The target is a FaeA-like family protein from Enterobacterales, or possibly one domain of it.

Target sequence: MYSERKLRTLKKREILQALTELCKDLNSETPSGSTLPELEFWPKTRQIADRCDASIYVTRAILLQLEEEGKVIKSPQLYFNSLRWFIKKAHS

Starting binder: MSRKELSARTRRVVRRAFRENLSELREIGLGSERDMRRMVEAAALVVESEALLLRFVETMPYF

Here is the predicted structure of the unmutated complex.
């Protein structure tokens, strides 16, 4: 209850930070800086989970919540059987 | 709906969705009984609304 809410809040912060770090390298490779990279380069759920010492199940669930909150972008469909994630530009 | 009712629905719906998508989940190595229990537990921890539950389910076999 209390610890579950704190754990969820901490995992949300960690996952958002991990995705931000993964996207930072991709943003620096984009010449205009305002155009999103091709979907094939967007981080997968497993890449984010690996950075956070989190299960891919918790990571996916939290990413869906973050996308509902407007903090991340989810690919509209699968790319090679995986959801792809990117930091939402509105945070700039 | 109360949070207690949402939690119970989440567990039931996610378990059903796992079984309905078992062949796809097996293709990505996530088709075990342990995977189902871990997905159910993750959803119950995170899902705070019916809308999020539906999005969790509609993407069930995909990670």
């Amino acid at each position: 209850m209390y610890s579950e809410r704190k754990l969820r809040t901490l995992k949300k912060r960690e996952i958002l930070q991990a995705l931000t770090e993964l996207c930072k390298d991709l943003n620096s490779e984009t010449p205009s800086g305002s155009t999103l990279p091709e979907l094939e380069f967007w981080p997968k759920t497993r890449q984010i989970a690996d950075r956070c010492d989190a299960s891919i199940y918790v990571t996916r669930a939290i990413l869906l919540q973050l996308e509902e909150e407007g903090k991340v972008i989810k690919s509209p469909q699968l790319y090679f059987n995986s959801l792809r994630w990117f930091i939402k530009k509105a945070h700039s | 709906m109360s949070r207690k009712e949402l939690s119970a629905r989440t567990r039931r719906v996610v378990r059903r969705a796992f079984r309905e998508n078992l062949s796809e989940l097996r293709e990505i190595g996530l088709g075990s009984e342990r995977d189902m229990r871990r997905m159910v537990e993750a959803a119950a921890l995170v899902v705070e609304s019916e809308a999020l539950l539906l999005r969790f389910v509609e993407t069930m076999p995909y990670f």

All structures here are computed, and every effect on binding is a judgment from a predicted interface rather than a measurement.

## Step 1

Swapping R38->E/Y62->L/F63->I in the binder leaves predicted binding about level, so the start remains the reference. E38 and L62 keep their predecessors' contacts. In the C-terminal loop, I63 retains only target I56, giving up the phenylalanine's hold on target Y57, R60, S82 and L83. New packing by binder R55 and T59 may offset this.

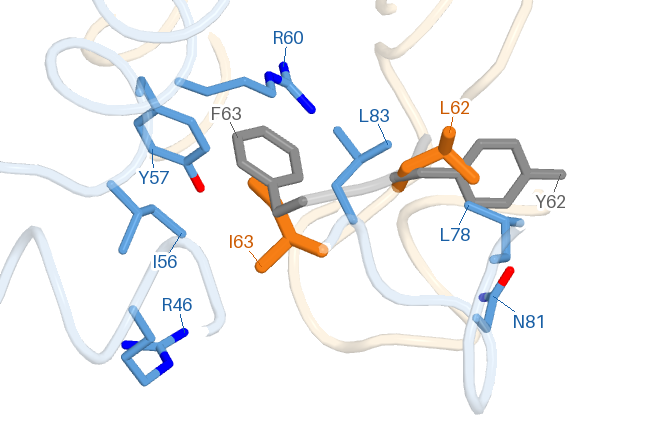
F63->I and Y62->L near target I56, Y57, R60 and L83, with old side chains gray, new ones orange and target residues blue. These views use one predicted model apiece and draw its polar contacts as dashes; the description keeps to bonds found in a majority of the models.

## Step 2

With L45->W/L52->E/F63->I, the modelled interface improves, and this becomes the reference. The larger W45, in helix 2, spreads across target L7, R8 and V58. E52, in helix 3, loses target L64 but hydrogen-bonds to target Q65, a natural partner for a carboxylate. I63 packs against target T45, I56 and Y57. No one swap can be given the credit.

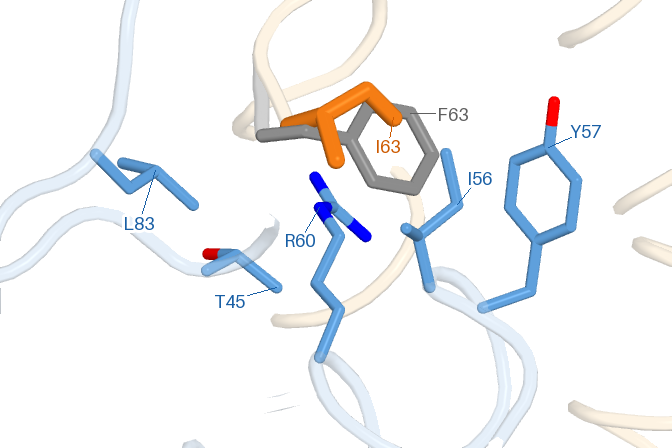
F63->I among target T45, I56, Y57, R60 and L83.

## Step 3

A42->K/Y62->W is predicted to weaken binding sharply, leaving no reliable pose. Binder A42 sits against target Y57 and V58, where a long, charged lysine probably fits poorly. Tryptophan may also crowd target L78 and N81.

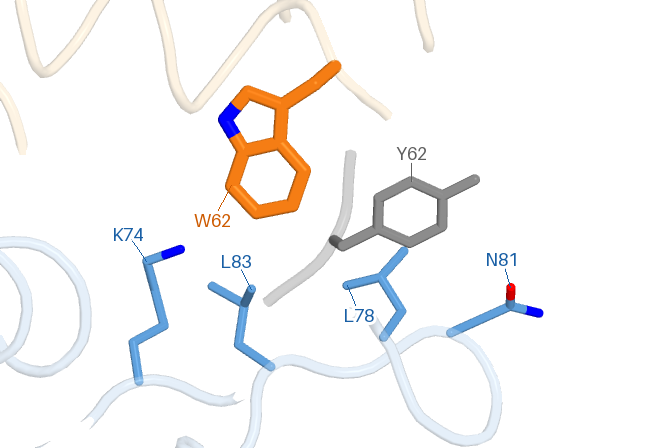
Y62->W overlaid on the earlier pose, near target L78, N81 and L83.

## Step 4

Computed binding drops steeply with R3->K/L30->I, and the binder cannot be placed with confidence. In the reference, binder R3 lies near the like-charged target R8, and loop residue L30 touches target I56. Both swaps are conservative, and these contacts do not explain so large a loss.

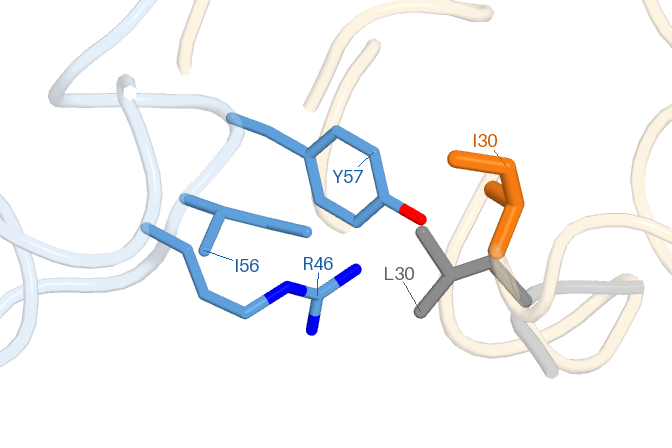
L30->I overlaid on the earlier pose, near target R46, I56 and Y57.

## Step 5

D35->S/E52->S/Y62->F is predicted to bind worse. S35, like the aspartate, only grazes target Y57, and F62 trades target N81 for L83. The short S52 hydrogen-bonds to target E68 instead of Q65, while binder R55 loses its salt bridge to E68 and approaches the positive target K74. This rearranged polar network may account for the decline.

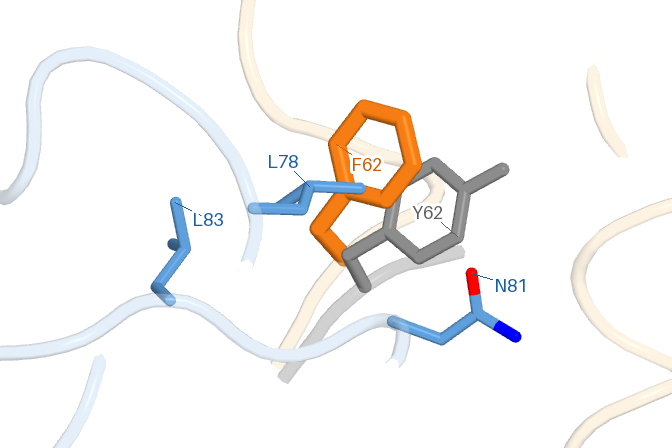
Y62->F beside target L78, N81 and L83.

## Step 6

The modelled interface deteriorates badly under L30->R/A42->I/R55->G, with no dependable pose. Glycine removes the side chain that pairs with target E67 and E68, and may loosen helix 3. The other swaps put a charge by target I56 and extra bulk by target Y57 and V58. Any of these could be responsible.

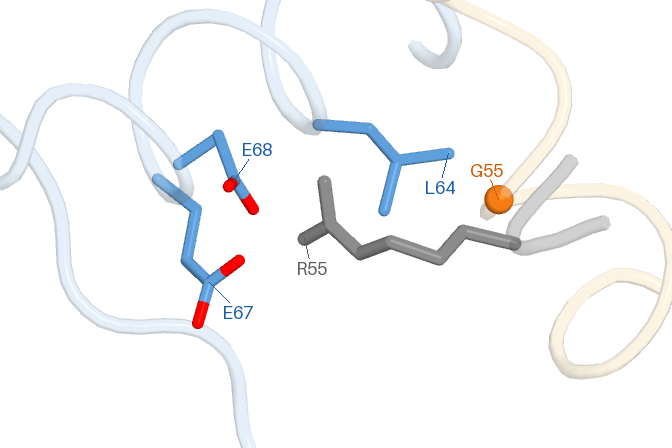
R55->G beside target L64, E67 and E68.

## Step 7

E48->D/T59->V/I63->L is predicted to bind far worse, and its placement is uncertain. Binder E48 makes only glancing contacts in the reference. Valine lacks the hydroxyl with which T59 can hydrogen-bond to target R60, and leucine changes the shape presented to target I56 and Y57, so either is a plausible cause.

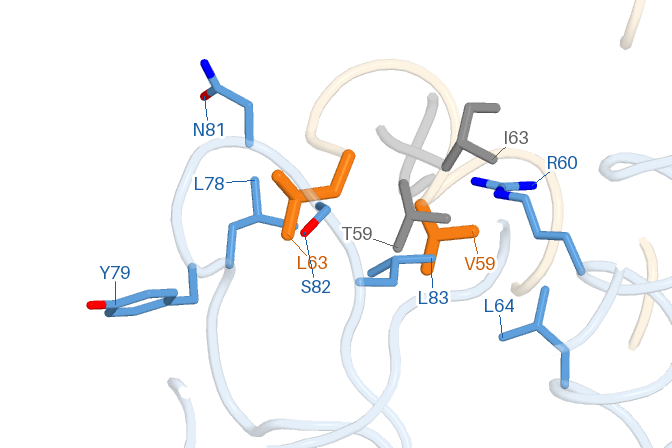
I63->L and T59->V overlaid on the earlier pose, near target R60, L64 and L83.

## Step 8

R38->E alone is predicted to strengthen binding and is carried into the new reference. This helix 2 position packs on target Y57 both before and after, and binder Y62 gains contact with target L83. No salt bridge appears, but a negative charge may better suit a face bearing target R46 and R60.

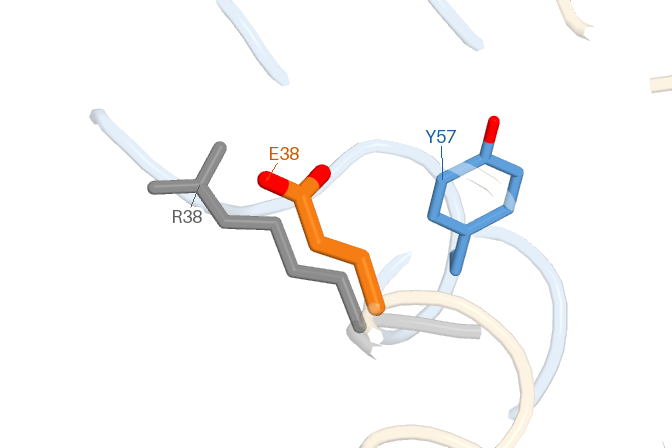
R38->E next to target Y57.

## Step 9

With D35->H/W45->E/E52->G, computed binding falls a long way and no convincing pose remains. Glutamate cannot match the ring of W45 over target L7, R8 and V58, and it may repel target E4, to which W45 hydrogen-bonds. Glycine also removes the side chain bonded to target Q65, whereas binder D35 has little contact to lose.

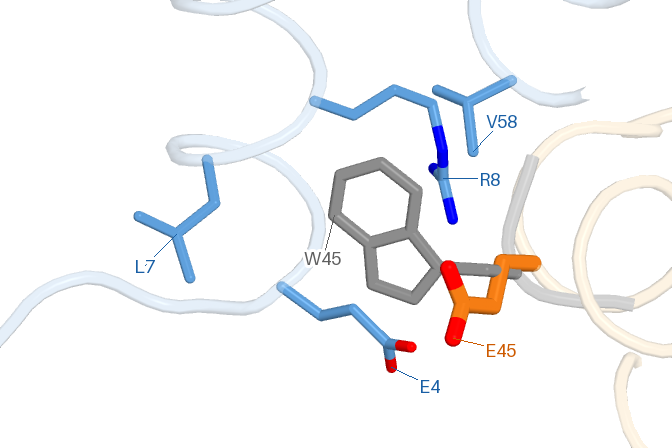
W45->E among target E4, L7, R8 and V58.

## Step 10

Y62->L by itself is predicted to weaken binding greatly. Leucine still packs on target L78 and L83, but loses target N81 and the hydrogen bond from its own backbone to target R60. Binder I63 also leaves target I56 and Y57, which suggests that the whole tail is less well seated.

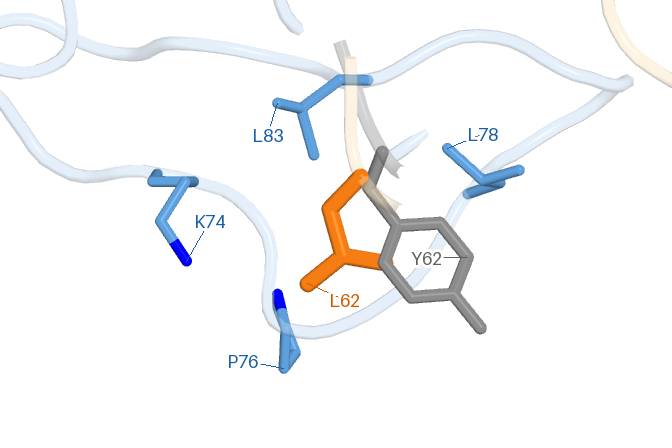
Y62->L near target K74, P76, L78 and L83, with the old binder overlaid on the new pose.

## Step 11

V46->F makes the modelled interface deteriorate severely, with no trustworthy pose. Binder V46, in helix 2, nestles among target V58, A61 and I62, and its backbone hydrogen-bonds to target Q65. The site probably has no room for an aromatic ring.

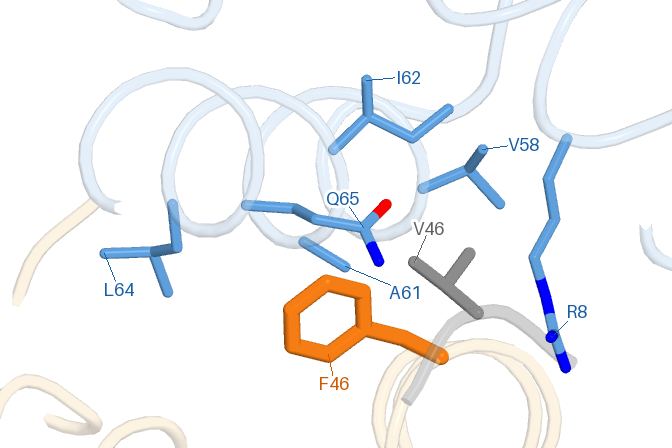
V46->F among target V58, A61, I62 and Q65.

## Step 12

D35->E/Y62->L is predicted to bind much worse. The longer E35 reaches target Y57 with a hydrogen bond, but L62 again lacks target R60 and N81, as in step 10. The added bond does not appear to compensate.

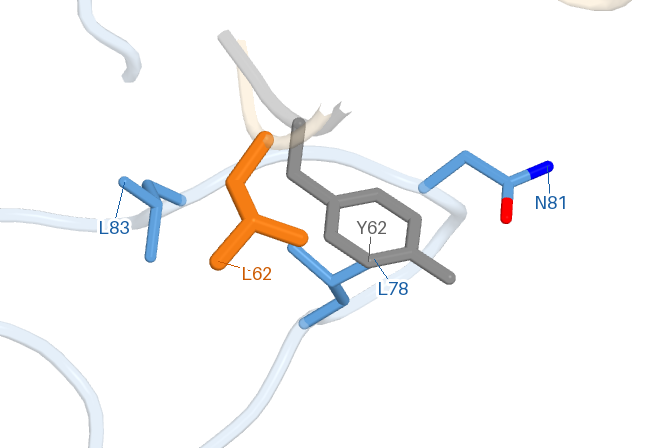
Y62->L beside target L78, N81 and L83.

## Step 13

Computed binding goes up with S7->E/Y62->L, making this the reference. Here L62 keeps its backbone bond to target R60 and packs on target Q77, N81 and L83. Only S7->E separates this design from step 10, yet that helix 1 position has no lasting target contact as either residue. Its effect is presumably indirect, through charge or the binder's fold.

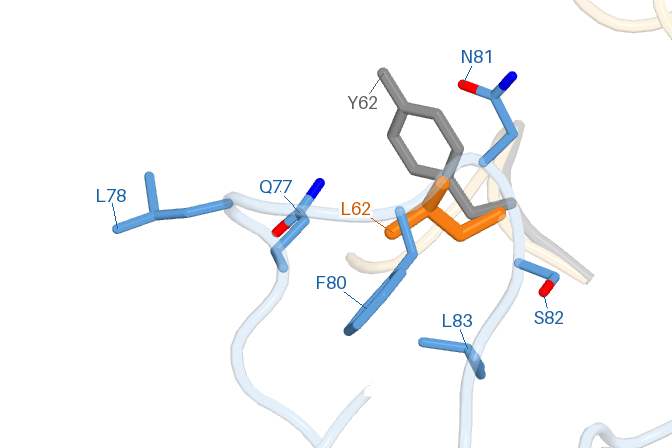
Y62->L near target Q77, L78, N81 and L83.

## Step 14

D35->L/M39->E/W45->D is predicted to weaken binding drastically, and the pose becomes unreliable. Leucine cannot make the hydrogen bond that binder D35 now forms with target Y57, and E39 puts a charge where methionine lies against that ring. D45 strips away the tryptophan's broad packing surface. All three could contribute.

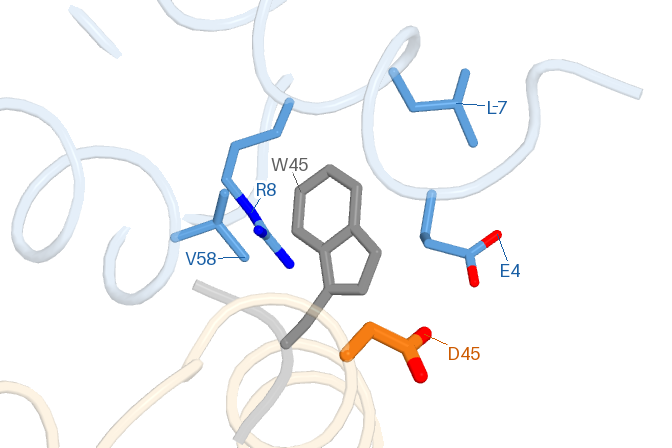
W45->D among target E4, L7, R8 and V58.

## Step 15

Under R55->T/F56->M/L62->Y, the modelled interface deteriorates markedly. T55 loses the salt bridge to target E68 and makes no stable contact. M56 keeps target A61 but gives up L64 and the backbone bond to R60. Y62 retains its own bond to target R60, so the helix 3 losses look the likelier cause.

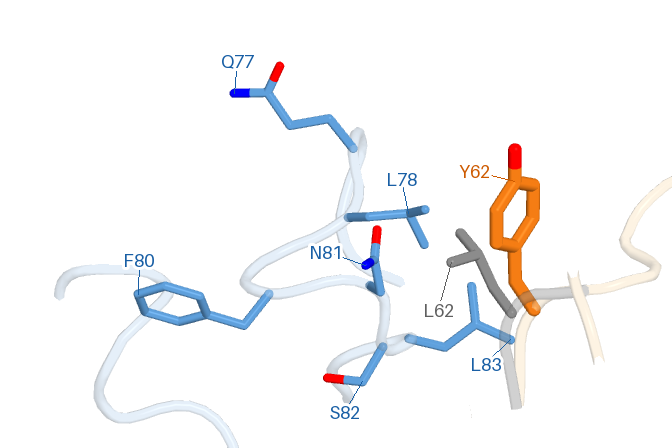
L62->Y near target Q77, L78, N81 and L83.

## Step 16

Computed binding goes down with E38->K/L62->F. K38 still packs on target Y57, but binder D35 loses its hydrogen bond there, and F62 trades target Q77 for L78. A cost for positive charge at position 38 would agree with step 8, though the two swaps are not separated.

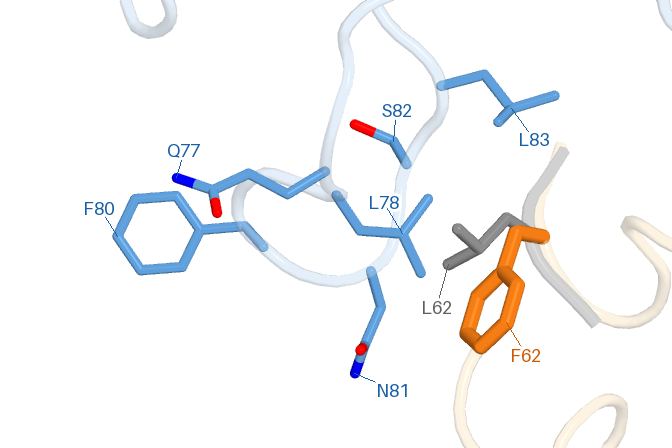
L62->F near target Q77, L78, N81 and L83.

## Step 17

W45->Q/F56->R/T59->V is predicted to bind far worse, without a credible pose. Glutamine offers target L7 and V58 much less nonpolar surface. R56 replaces a ring packed on target A61 and L64 with a positive charge near target R60, and V59 has no hydroxyl for that arginine. The loss may be shared.

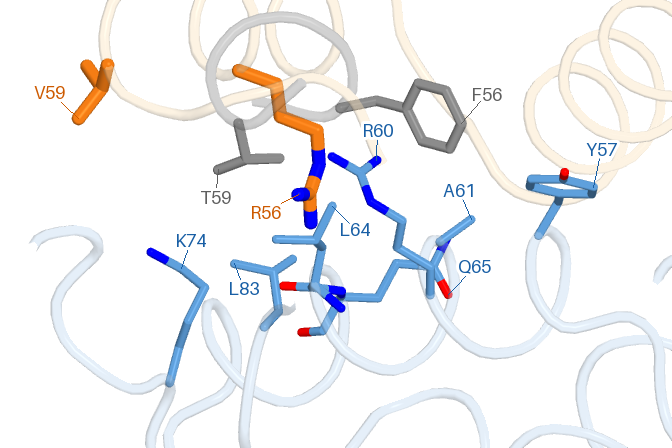
F56->R and T59->V overlaid on the earlier pose, near target R60, A61, L64 and L83.

## Step 18

With E38->R/A42->I/I63->L, computed binding plunges and the binder has no well-defined placement. R38 undoes step 8, I42 may crowd target Y57 and V58, and L63 reshapes the side chain resting on target I56, Y57 and R60. The contributions cannot be untangled.

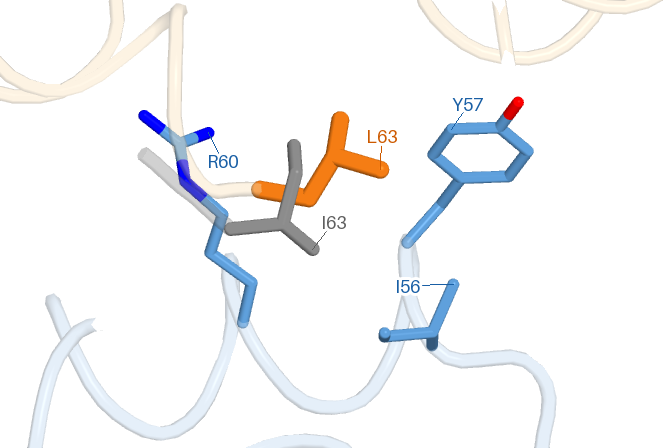
I63->L beside target I56, Y57 and R60.

## The final design and what the target favors

The best design is that of step 13, carrying S7->E/R38->E/L45->W/L52->E/Y62->L/F63->I. It is predicted to bind far better than the start, with a confidently modelled interface.

Final binder: MSRKELEARTRRVVRRAFRENLSELREIGLGSERDMREMVEAAAWVVESEAELLRFVETMPLI

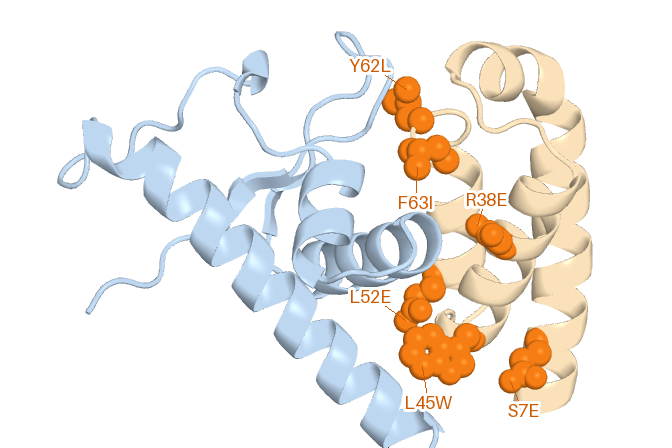
The final complex, with the target pale blue, the binder pale orange and side chains that differ from the start as orange spheres.

The predictions favor close nonpolar packing along the target helix running from I56 to E68. Binder L30, M39, A42, V46, F56 and I63 provide it, while W45 extends the interface to target L7 and R8. Small side chains appear to suit positions 42 and 46, and a large aromatic suits 45. Around this core, the favored polar pairs are binder D35 with target Y57, E52 with target Q65, R55 with target E68, and T59 with target R60. Glutamate is preferred to arginine at binder position 38.

In the tail, binder position 62 works best in these models when it holds target R60 through its backbone and packs on target N81 and L83. Leucine there comes out ahead only alongside binder E7, so those swaps belong together.

The predictions argue against a bulky ring at binder position 46. More tentatively, since these swaps come in groups, they also argue against enlarging 42, shrinking 45, removing the charge at 55, and even the mild changes T59->V and I63->L.